# Designing an antibody Fv against an HTH luxR-type domain-containing protein

Target, an HTH luxR-type domain-containing protein: MTARPENCVDLSAVGDDDRKILNLLYAGFSDASIARRLGVGHRTVQRRVQRLMEQLRANGRVALGARAQELGLLRAMRPPYETGGHPLERTPSRNP

Starting Fv, numbered sequentially along each chain: VH: QVHLVQSGAEVKKPGASVKVSCKASGYIFTDFHMHWVRQAPGQRLEWMGWINPEDGETRYSQKFQDRVTITRDTSASTAYMELSSLRSEDTAVYYCALPSIEEPSGAIGIWGQGTMVTVSS VL: DIVMTQSPDSLAVSLGERATINCKSSQNLTDSRSGITFLAWYQQKPGQPPKLLFYWASYRASGVPDRFSGSGSGTDFTLTISSLQAEDVAVYYCHQFYNGIPTFGGGTKVEIK

Predicted starting complex, target first:
């Protein structure tokens, strides 16, 4: 493991709309699909993805996803934790 | 502050066309789709279509696709919805609407004031 | 098109009591990869355009009071008003936008008993 970068990323510059884009990218949606689902222009998605790569110091989209996960920017979109598979003991999923 | 200001009420005869305008301000017009939704008196909301103002791409509801045309003028930050071959059942309030600008989710969050279109003989 | 079915069509609730509105979709609105549910709730008062209450089923829109809650995933969704107030008298709609072709439920009118 390497030490964290000397210059920490300023997460206050990552808005909630940018976090929604990150979550959709992580889920595997294309820019065009993200655009339609968020009701924004395709170029708007491309521009915001590029800005996010710069802000998170990611050299590409795979790196962007890894950085977003590392920095805790992906909201609780994961499946709920499994507690052994018994229906009576399952923990309900939560949205943050 | 985001504003959607629609053209005024219209009274039309069956067979005519109507063109409703929606002037947008307070955001980057080309960054967001513009939706058109109507509501006949006492009826549910009906989505008619959207336009991507950036490139003019449109998507229409199957119900309206043969009669509706959605356009925009980016220099005027204005979208238009034209409905042709009007019938009495087209009497409704017509809304332009946007996704929420600050927290886009795809859900419509900002609505124009509505334009009443009355179709009667 | 994805059909949205709301129940009940109307609901009378005493002030301060709980109101529960149900919505069912003809198709699964939850994307299994992301866990995102493409469902929204709206409040509409007479003579006004709709106001967004919730998006993605349970994410609260700005300015929506805490007494409102949205829940559900897949095909079954609920809007709850924990303690009804006079200003909550309105028609409530669910709305899906899963594939870029939105549809709306038929509405639930909430009244004071």
């Amino acid at each position: 493991m390497t030490a964290r970068p000397e210059n920490c990323v300023d997460l206050s510059a990552v808005g909630d709309d940018d976090r929604k884009i990150l979550n959709l990218l992580y889920a595997g949606f294309s820019d065009a699909s993200i655009a339609r689902r968020l009701g924004v222009g395709h170029r708007t998605v491309q521009r915001r993805v590029q800005r996010l790569m710069e802000q998170l110091r990611a050299n590409g989209r795979v790196a962007l996803g890894a950085r977003a996960q590392e920095l805790g920017l992906l909201r609780a979109m994961r499946p709920p934790y499994e507690t052994g598979g018994h229906p009576l003991e399952r923990t309900p999923s939560r949205n943050p | 502050q985001v504003h959607l200001v629609q053209s005024g009420a219209e009274v039309k005869k069956p067979g005519a066309s109507v063109k409703v305008s929606c002037k947008a301000s307070g955001y980057i017009f080309t960054d967001f789709h513009m939706h058109w939704v109507r509501q006949a008196p006492g009826q549910r909301l009906e989505w008619m279509g959207w336009i991507n103002p950036e490139d003019g791409e449109t998507r229409y509801s199957q119900k309206f696709q043969d009669r509706v045309t959605i356009t925009r003028d980016t220099s005027a930050s204005t979208a238009y919805m034209e409905l042709s071959s009007l019938r009495s059942e087209d009497t409704a309030v017509y809304y332009c609407a946007l996704p929420s600008i600050e927290e886009p989710s795809g859900a419509i969050g900002i609505w124009g004031q509505g334009t009443m279109v009355t179709v009667s003989s | 098109d994805i059909v949205m079915t709301q129940s009940p069509d109307s609901l009378a609730v005493s002030l301060g009591e709980r109101a529960t509105i149900n919505c069912k979709s003809s198709q699964n609105l939850t994307d299994s990869r992301s866990g995102i549910t493409f469902l929204a709730w709206y409040q509409q008062k007479p003579g006004q355009p709709p106001k967004l209450l919730f998006y993605w089923a349970s994410y609260r829109a700005s300015g929506v009071p805490d007494r409102f809650s949205g829940s559900g995933s897949g095909t079954d969704f609920t809007l709850t008003i924990s303690s009804l107030q006079a200003e909550d008298v309105a028609v409530y709609y669910c709305h899906q936008f899963y594939n870029g072709i939105p549809t709306f439920g038929g509405g639930t009118k909430v009244e004071i008993k």

All structures and binding outcomes here are computer predictions, not measurements.

Step 1. The heavy-chain P99Y change seems to hurt predicted binding. It replaces a rigid proline in CDR-H3 with a large aromatic residue. Neither version docks reliably, so no contact explains the loss. The starting design remains the current lead.

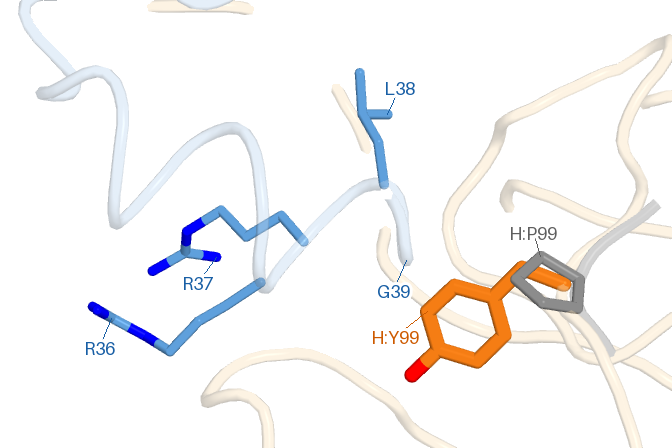
Heavy-chain P99Y near target Arg36 to Gly39, with the old binder laid onto the new pose, the old side chain gray, the new one orange and target residues blue. Here and below, any dashes link polar atoms that lie close in one sampled model; some don't hold up in repeat predictions, and the text doesn't count them.

Step 2. With heavy-chain W50Y and G106S, the binder is predicted to bind less readily. CDR-H2 gets a smaller ring and CDR-H3 loses a flexible glycine, but the pose is too uncertain to blame either. Both are dropped.

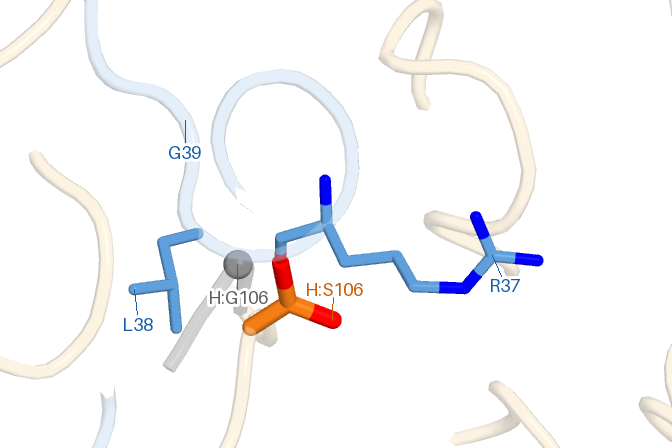
Heavy-chain G106S beside target Arg37, Leu38 and Gly39.

Step 3. The variant with heavy-chain D31T and R59Y and light-chain D31W shows reduced predicted binding. Charges disappear from CDR-H1, CDR-H2 and CDR-L1, with no dependable pose to interpret. None is kept.

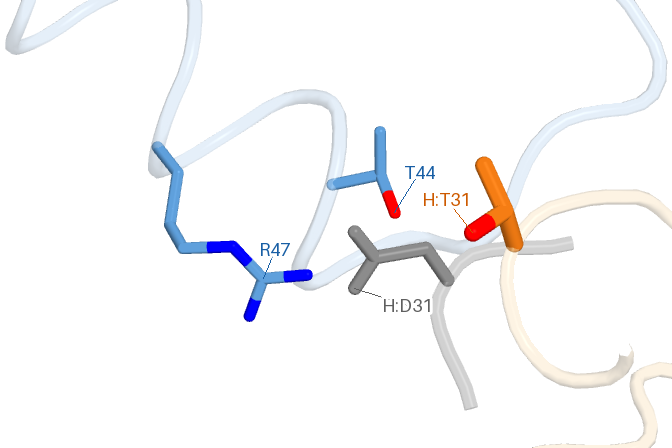
Heavy-chain D31T with target Thr44 and Arg47.

Step 4. The heavy-chain E54T change appears to weaken modelled binding. It shortens and neutralizes an acidic CDR-H2 side chain. Docking is still unresolved, and the glutamate stays.

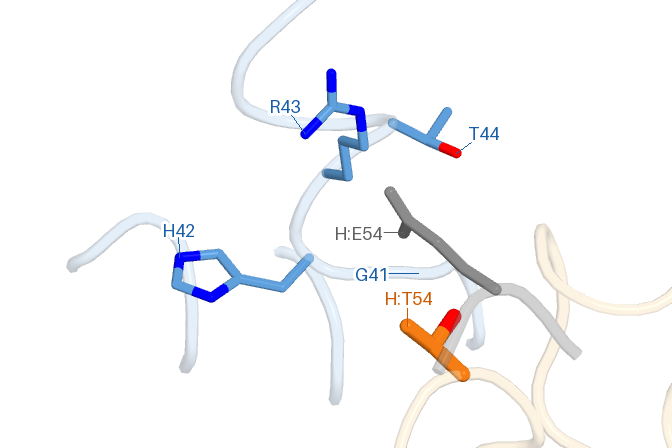
Heavy-chain E54T near target Gly41 to Thr44.

Step 5. Given light-chain R33Q and I36L, the binder is expected to bind less readily. These CDR-L1 changes remove a positive charge and reshape a hydrophobic side chain. Again there are no trustworthy contacts, and both are discarded.

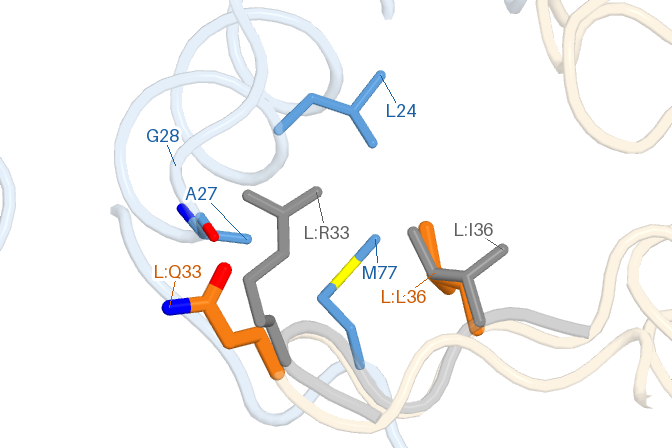
Light-chain R33Q and I36L near target Leu24, Ala27 and Gly28, with the old binder laid onto the new pose.

Step 6. The variant with heavy-chain H33Y and E103R and light-chain D31E shows greatly improved predicted binding, and a defined pose emerges. Heavy-chain Tyr33 in CDR-H1 lies against target Arg36, Gly39 and Val40, forming a backbone hydrogen bond with Gly39. In CDR-H3, heavy-chain Arg103 makes a salt bridge with target Asp17, which the old glutamate would probably repel. Light-chain Glu31 rests against target Phe29. The credit cannot be divided, and all three enter the current lead.

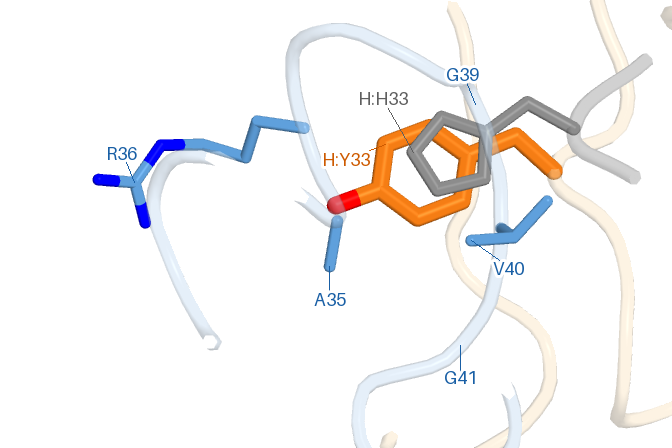
Heavy-chain H33Y with target Arg36, Gly39 and Val40.

Step 7. Together, heavy-chain T30F, Y33L and E54G seem to do little to predicted binding. Heavy-chain Phe30 loses threonine's hydrogen bond to target Arg43. Heavy-chain Leu33 keeps the backbone bond to target Gly39 but leaves Arg36 and Val40. Heavy-chain Gly54 gives up glutamate's bonds to target His42 and Arg43, including a salt bridge. The contacts do not explain why these losses cost so little. The current lead stands.

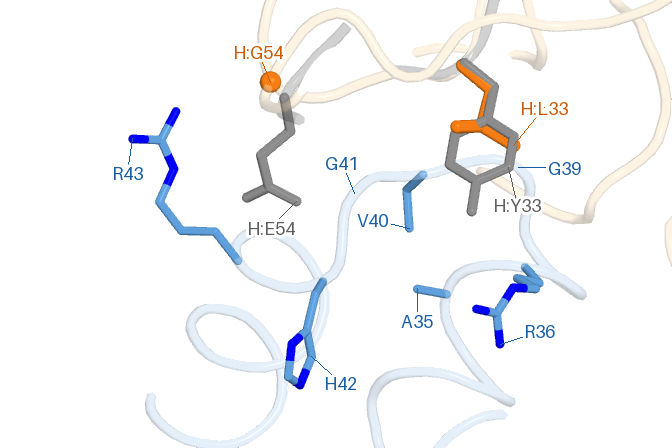
Heavy-chain Y33L and E54G with target Arg36 and Gly39 to Arg43.

Step 8. With heavy-chain T30Y and S105W and light-chain G35Q, the binder is predicted to bind far less readily. Heavy-chain Ser105 only grazed the target, whereas tryptophan presses against target Ile21, Leu38, Val40 and Arg48. The pose shifts: heavy-chain Arg103 trades target Asp17 for Asp16, and light-chain Ser34 leaves target Asn23 and Leu24. Heavy-chain Tyr30 also lacks the bond to target Arg43, and light-chain Gln35 finds no steady partner. The added bulk may displace the binder, and the set is rejected.

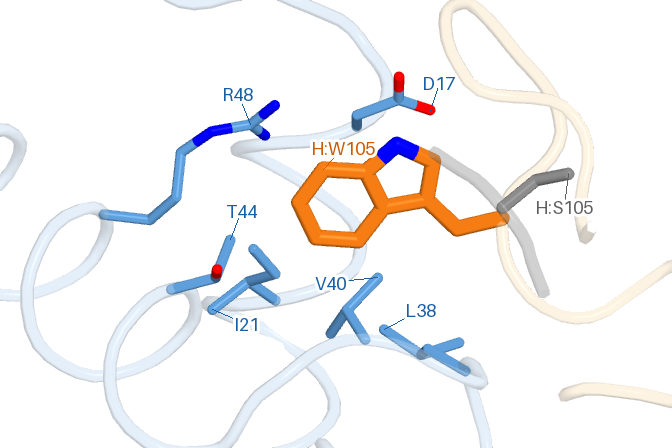
Heavy-chain S105W among target Ile21, Leu38, Val40 and Arg48.

Step 9. The variant with heavy-chain Y33F and light-chain W56Y and Y59P shows essentially unchanged predicted binding. Heavy-chain Phe33 preserves tyrosine's contacts. In CDR-L2, light-chain Tyr56 holds target Lys20 but loses Asp17, while light-chain Pro59 loses target Asp16 and Lys20. Opposing effects could be cancelling. The set is not adopted.

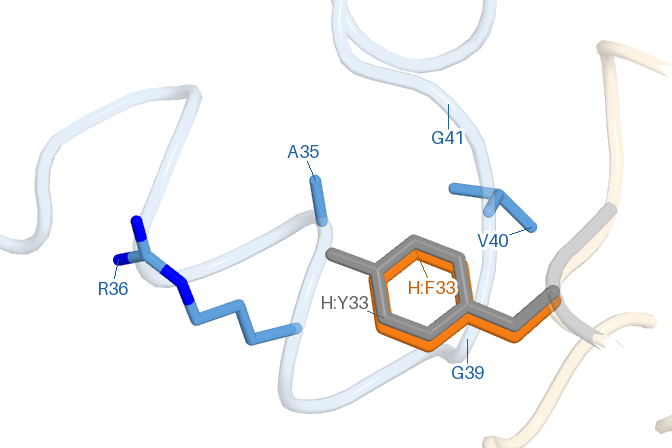
Heavy-chain Y33F beside target Arg36, Gly39 and Val40.

Step 10. Heavy-chain F32S and I101V seem to leave modelled binding about level. Heavy-chain Ser32 exchanges phenylalanine's packing against target Val40 for a hydrogen bond to the Gly39 backbone. Heavy-chain Val101 merely brushes a surface that isoleucine never steadily reached, and heavy-chain Pro104 gains contact with target Leu38. The current lead is retained.

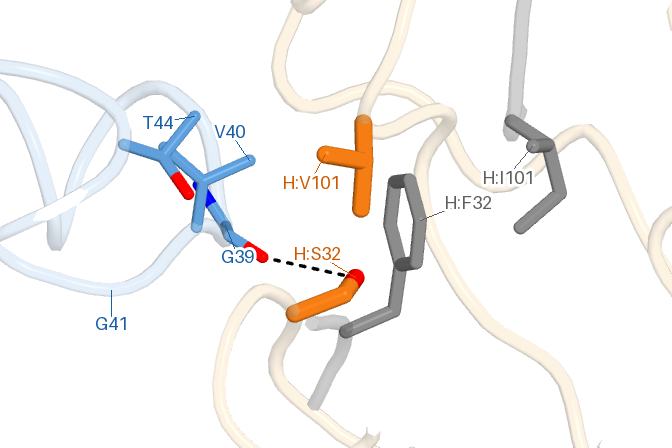
Heavy-chain F32S and I101V near target Gly39, Val40 and Thr44.

Step 11. With heavy-chain F32S alone, the binder is expected to bind about as before. The same exchange occurs, suggesting that a hydrogen bond to target Gly39 roughly compensates for lost packing on Val40. The change is not carried forward.

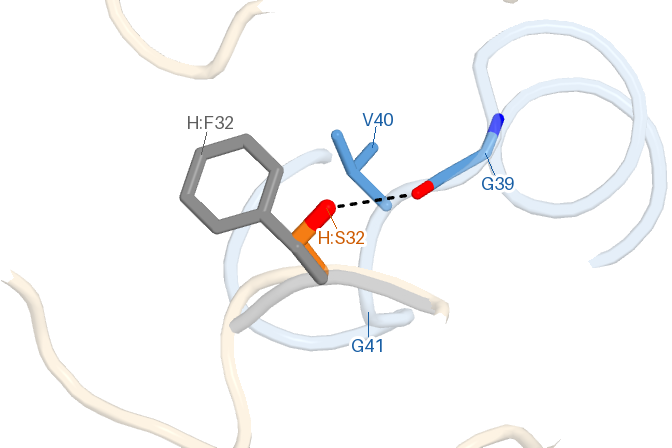
Heavy-chain F32S with target Gly39, Val40 and Gly41.

Step 12. The variant with heavy-chain F32W and light-chain S34Y and N99D shows sharply reduced predicted binding and no longer docks reliably. Previously, heavy-chain Phe32 met target Val40, light-chain Ser34 sat against target Asn23 and Leu24, and light-chain Asn99 in CDR-L3 skimmed target Arg37. Either larger ring might crowd its site, but the cause is not isolated. All three are dropped.

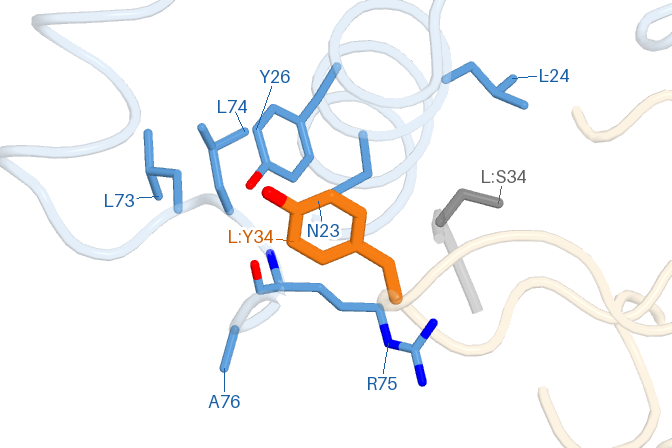
Light-chain S34Y near target Asn23, Leu24 and Arg75, with the variant laid onto the earlier pose.

Step 13. Heavy-chain D31Y with light-chain S32T seems to hurt predicted binding. Heavy-chain Tyr31 keeps the backbone's hydrogen bonds to target Gly41 and Thr44, but replaces aspartate's salt bridge to Arg47 with simple packing. Light-chain Thr32 loses serine's backbone bond to target Arg75. Either polar loss could be responsible, and neither change is kept.

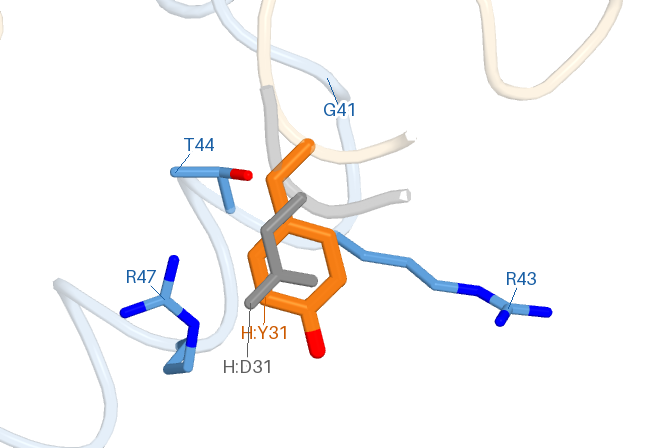
Heavy-chain D31Y with target Gly41, Thr44 and Arg47.

Step 14. Carrying light-chain E31F, I36Y and Y59E, the binder is predicted to bind less readily. Light-chain Phe31 adds contact with target Ala27, and light-chain Tyr36 reaches beyond target Lys20 and Leu24 to Asn23 and Arg75. Light-chain Glu59 pairs with target Lys20 but sits near the like-charged Asp16. The pose moves, costing heavy-chain contacts with target Val40 and Thr44. Local gains apparently fail to offset repulsion or displacement, so the current lead stands.

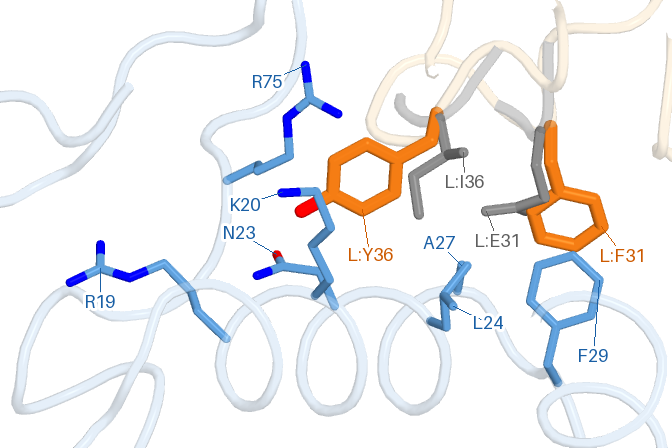
Light-chain I36Y and E31F near target Lys20, Leu24 and Phe29, with the old binder laid onto the new pose.

Step 15. The variant with heavy-chain S105A and light-chain S34N shows much weaker predicted binding, and the pose becomes uncertain. Light-chain Ser34 has now been replaced by something larger in both variants that lose the pose, hinting at little room beside target Asn23 and Leu24. However, heavy-chain Ser105, near target Arg37 and Leu38, also loses its hydroxyl here. Both serines stay.

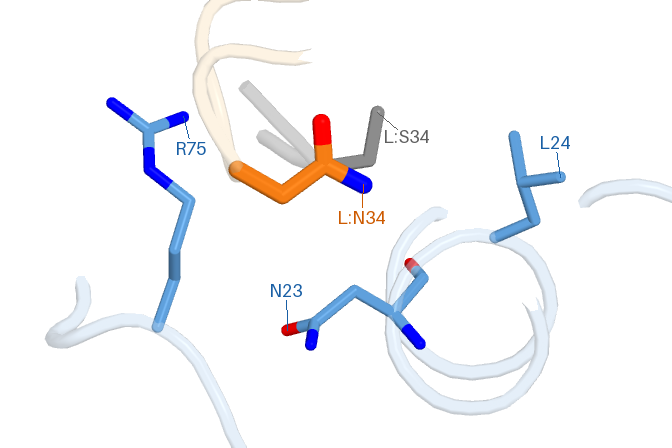
Light-chain S34N near target Asn23, Leu24 and Arg75, with the variant laid onto the earlier pose.

Step 16. The light-chain S32D and F38W changes seem to help predicted binding. In CDR-L1, light-chain Asp32 retains the backbone bond to target Arg75 and adds a salt bridge to Arg78. The broader ring of light-chain Trp38 covers target Leu38 as well as Arg37, and light-chain Glu31 gains a salt bridge to that arginine. Charge pairing and wider packing may both contribute. The pair joins the current lead.

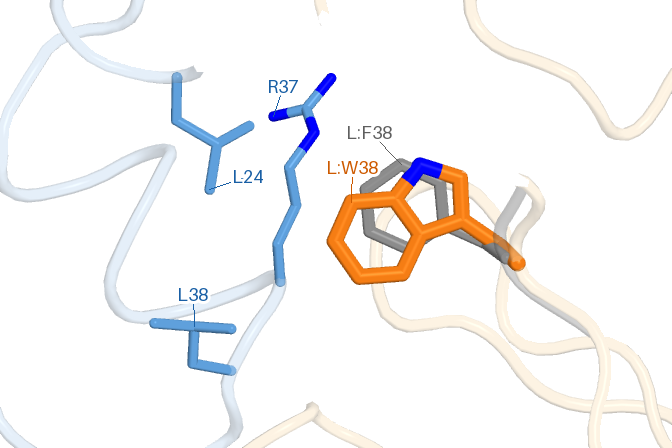
Light-chain F38W with target Leu24, Arg37 and Leu38.

Step 17. With heavy-chain Y33F, the binder is now predicted to bind more readily. The residue still touches target Arg36, Gly39 and Val40, so the hydroxyl appears dispensable. The gains lie elsewhere: heavy-chain Glu57 pairs with target Arg36, light-chain Arg33 bonds to the target Gly28 backbone, and light-chain Trp38 reaches target Leu24. In step 9, the accompanying changes or the different background may have hidden this benefit. This variant becomes the current lead.

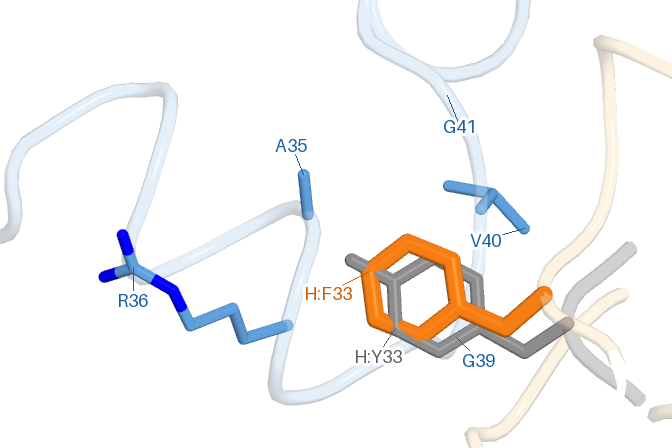
Heavy-chain Y33F against target Arg36, Gly39 and Val40.

Step 18. The variant with heavy-chain D31P and E54D and light-chain G100F shows greatly reduced predicted binding. Heavy-chain Pro31 keeps the bond to target Gly41 but loses Thr44 and the Arg47 salt bridge. The shorter heavy-chain Asp54 no longer holds target Gly41 or His42, though glycine there was tolerated in step 7. Light-chain Phe100 adds packing on target Arg36 and Arg37, while heavy-chain Trp50 loses its contact with Arg36. No single cause is established, and all three are rejected.

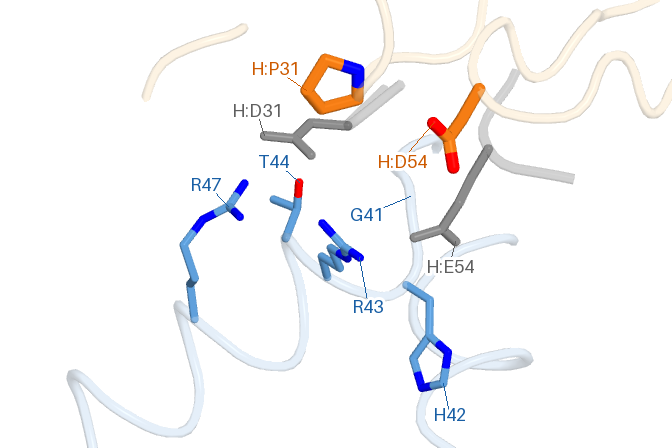
Heavy-chain D31P and E54D with target Gly41, His42, Thr44 and Arg47.

The best design is that of step 17, with heavy-chain H33F and E103R and light-chain D31E, S32D and F38W. Its predicted binding far exceeds that of the start, although the modelled interface is only moderately confident.

Final sequence: VH: QVHLVQSGAEVKKPGASVKVSCKASGYIFTDFFMHWVRQAPGQRLEWMGWINPEDGETRYSQKFQDRVTITRDTSASTAYMELSSLRSEDTAVYYCALPSIERPSGAIGIWGQGTMVTVSS VL: DIVMTQSPDSLAVSLGERATINCKSSQNLTEDRSGITWLAWYQQKPGQPPKLLFYWASYRASGVPDRFSGSGSGTDFTLTISSLQAEDVAVYYCHQFYNGIPTFGGGTKVEIK

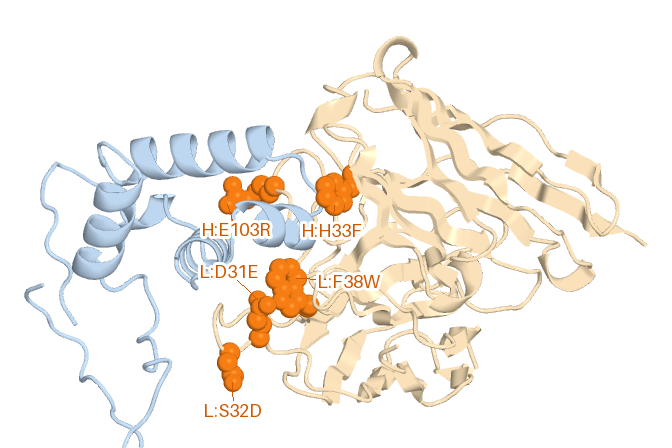
The final complex, with the target pale blue, the binder pale orange and side chains that differ from the start as orange spheres.

The predictions favor a binder that grips the target's Gly39 to Gly41 loop through the backbone of heavy-chain residues 31 and 33, with phenylalanine at 33 covering target Arg36 and Val40. Around this they favor matched charges: heavy-chain Asp31 for target Arg47, heavy-chain Glu57 for target Arg36, light-chain Glu31 for target Arg37, and heavy-chain Arg103 for target Asp17 and Asp18. Light-chain Asp32 is also favored, though its bridge to target Arg78 comes and goes. Light-chain Ile36, Trp38, Trp56 and Tyr59 supply hydrophobic and aromatic cover along the target helix from Asp16 to Leu24. Heavy-chain position 32 accepts phenylalanine or serine.

The predictions argue against removing the acid at heavy-chain 31, replacing the serines at heavy-chain 105 and light-chain 34, placing an acid beside target Asp16, or adding bulk that shifts the pose. These cautions come from combined changes, so each is an inference.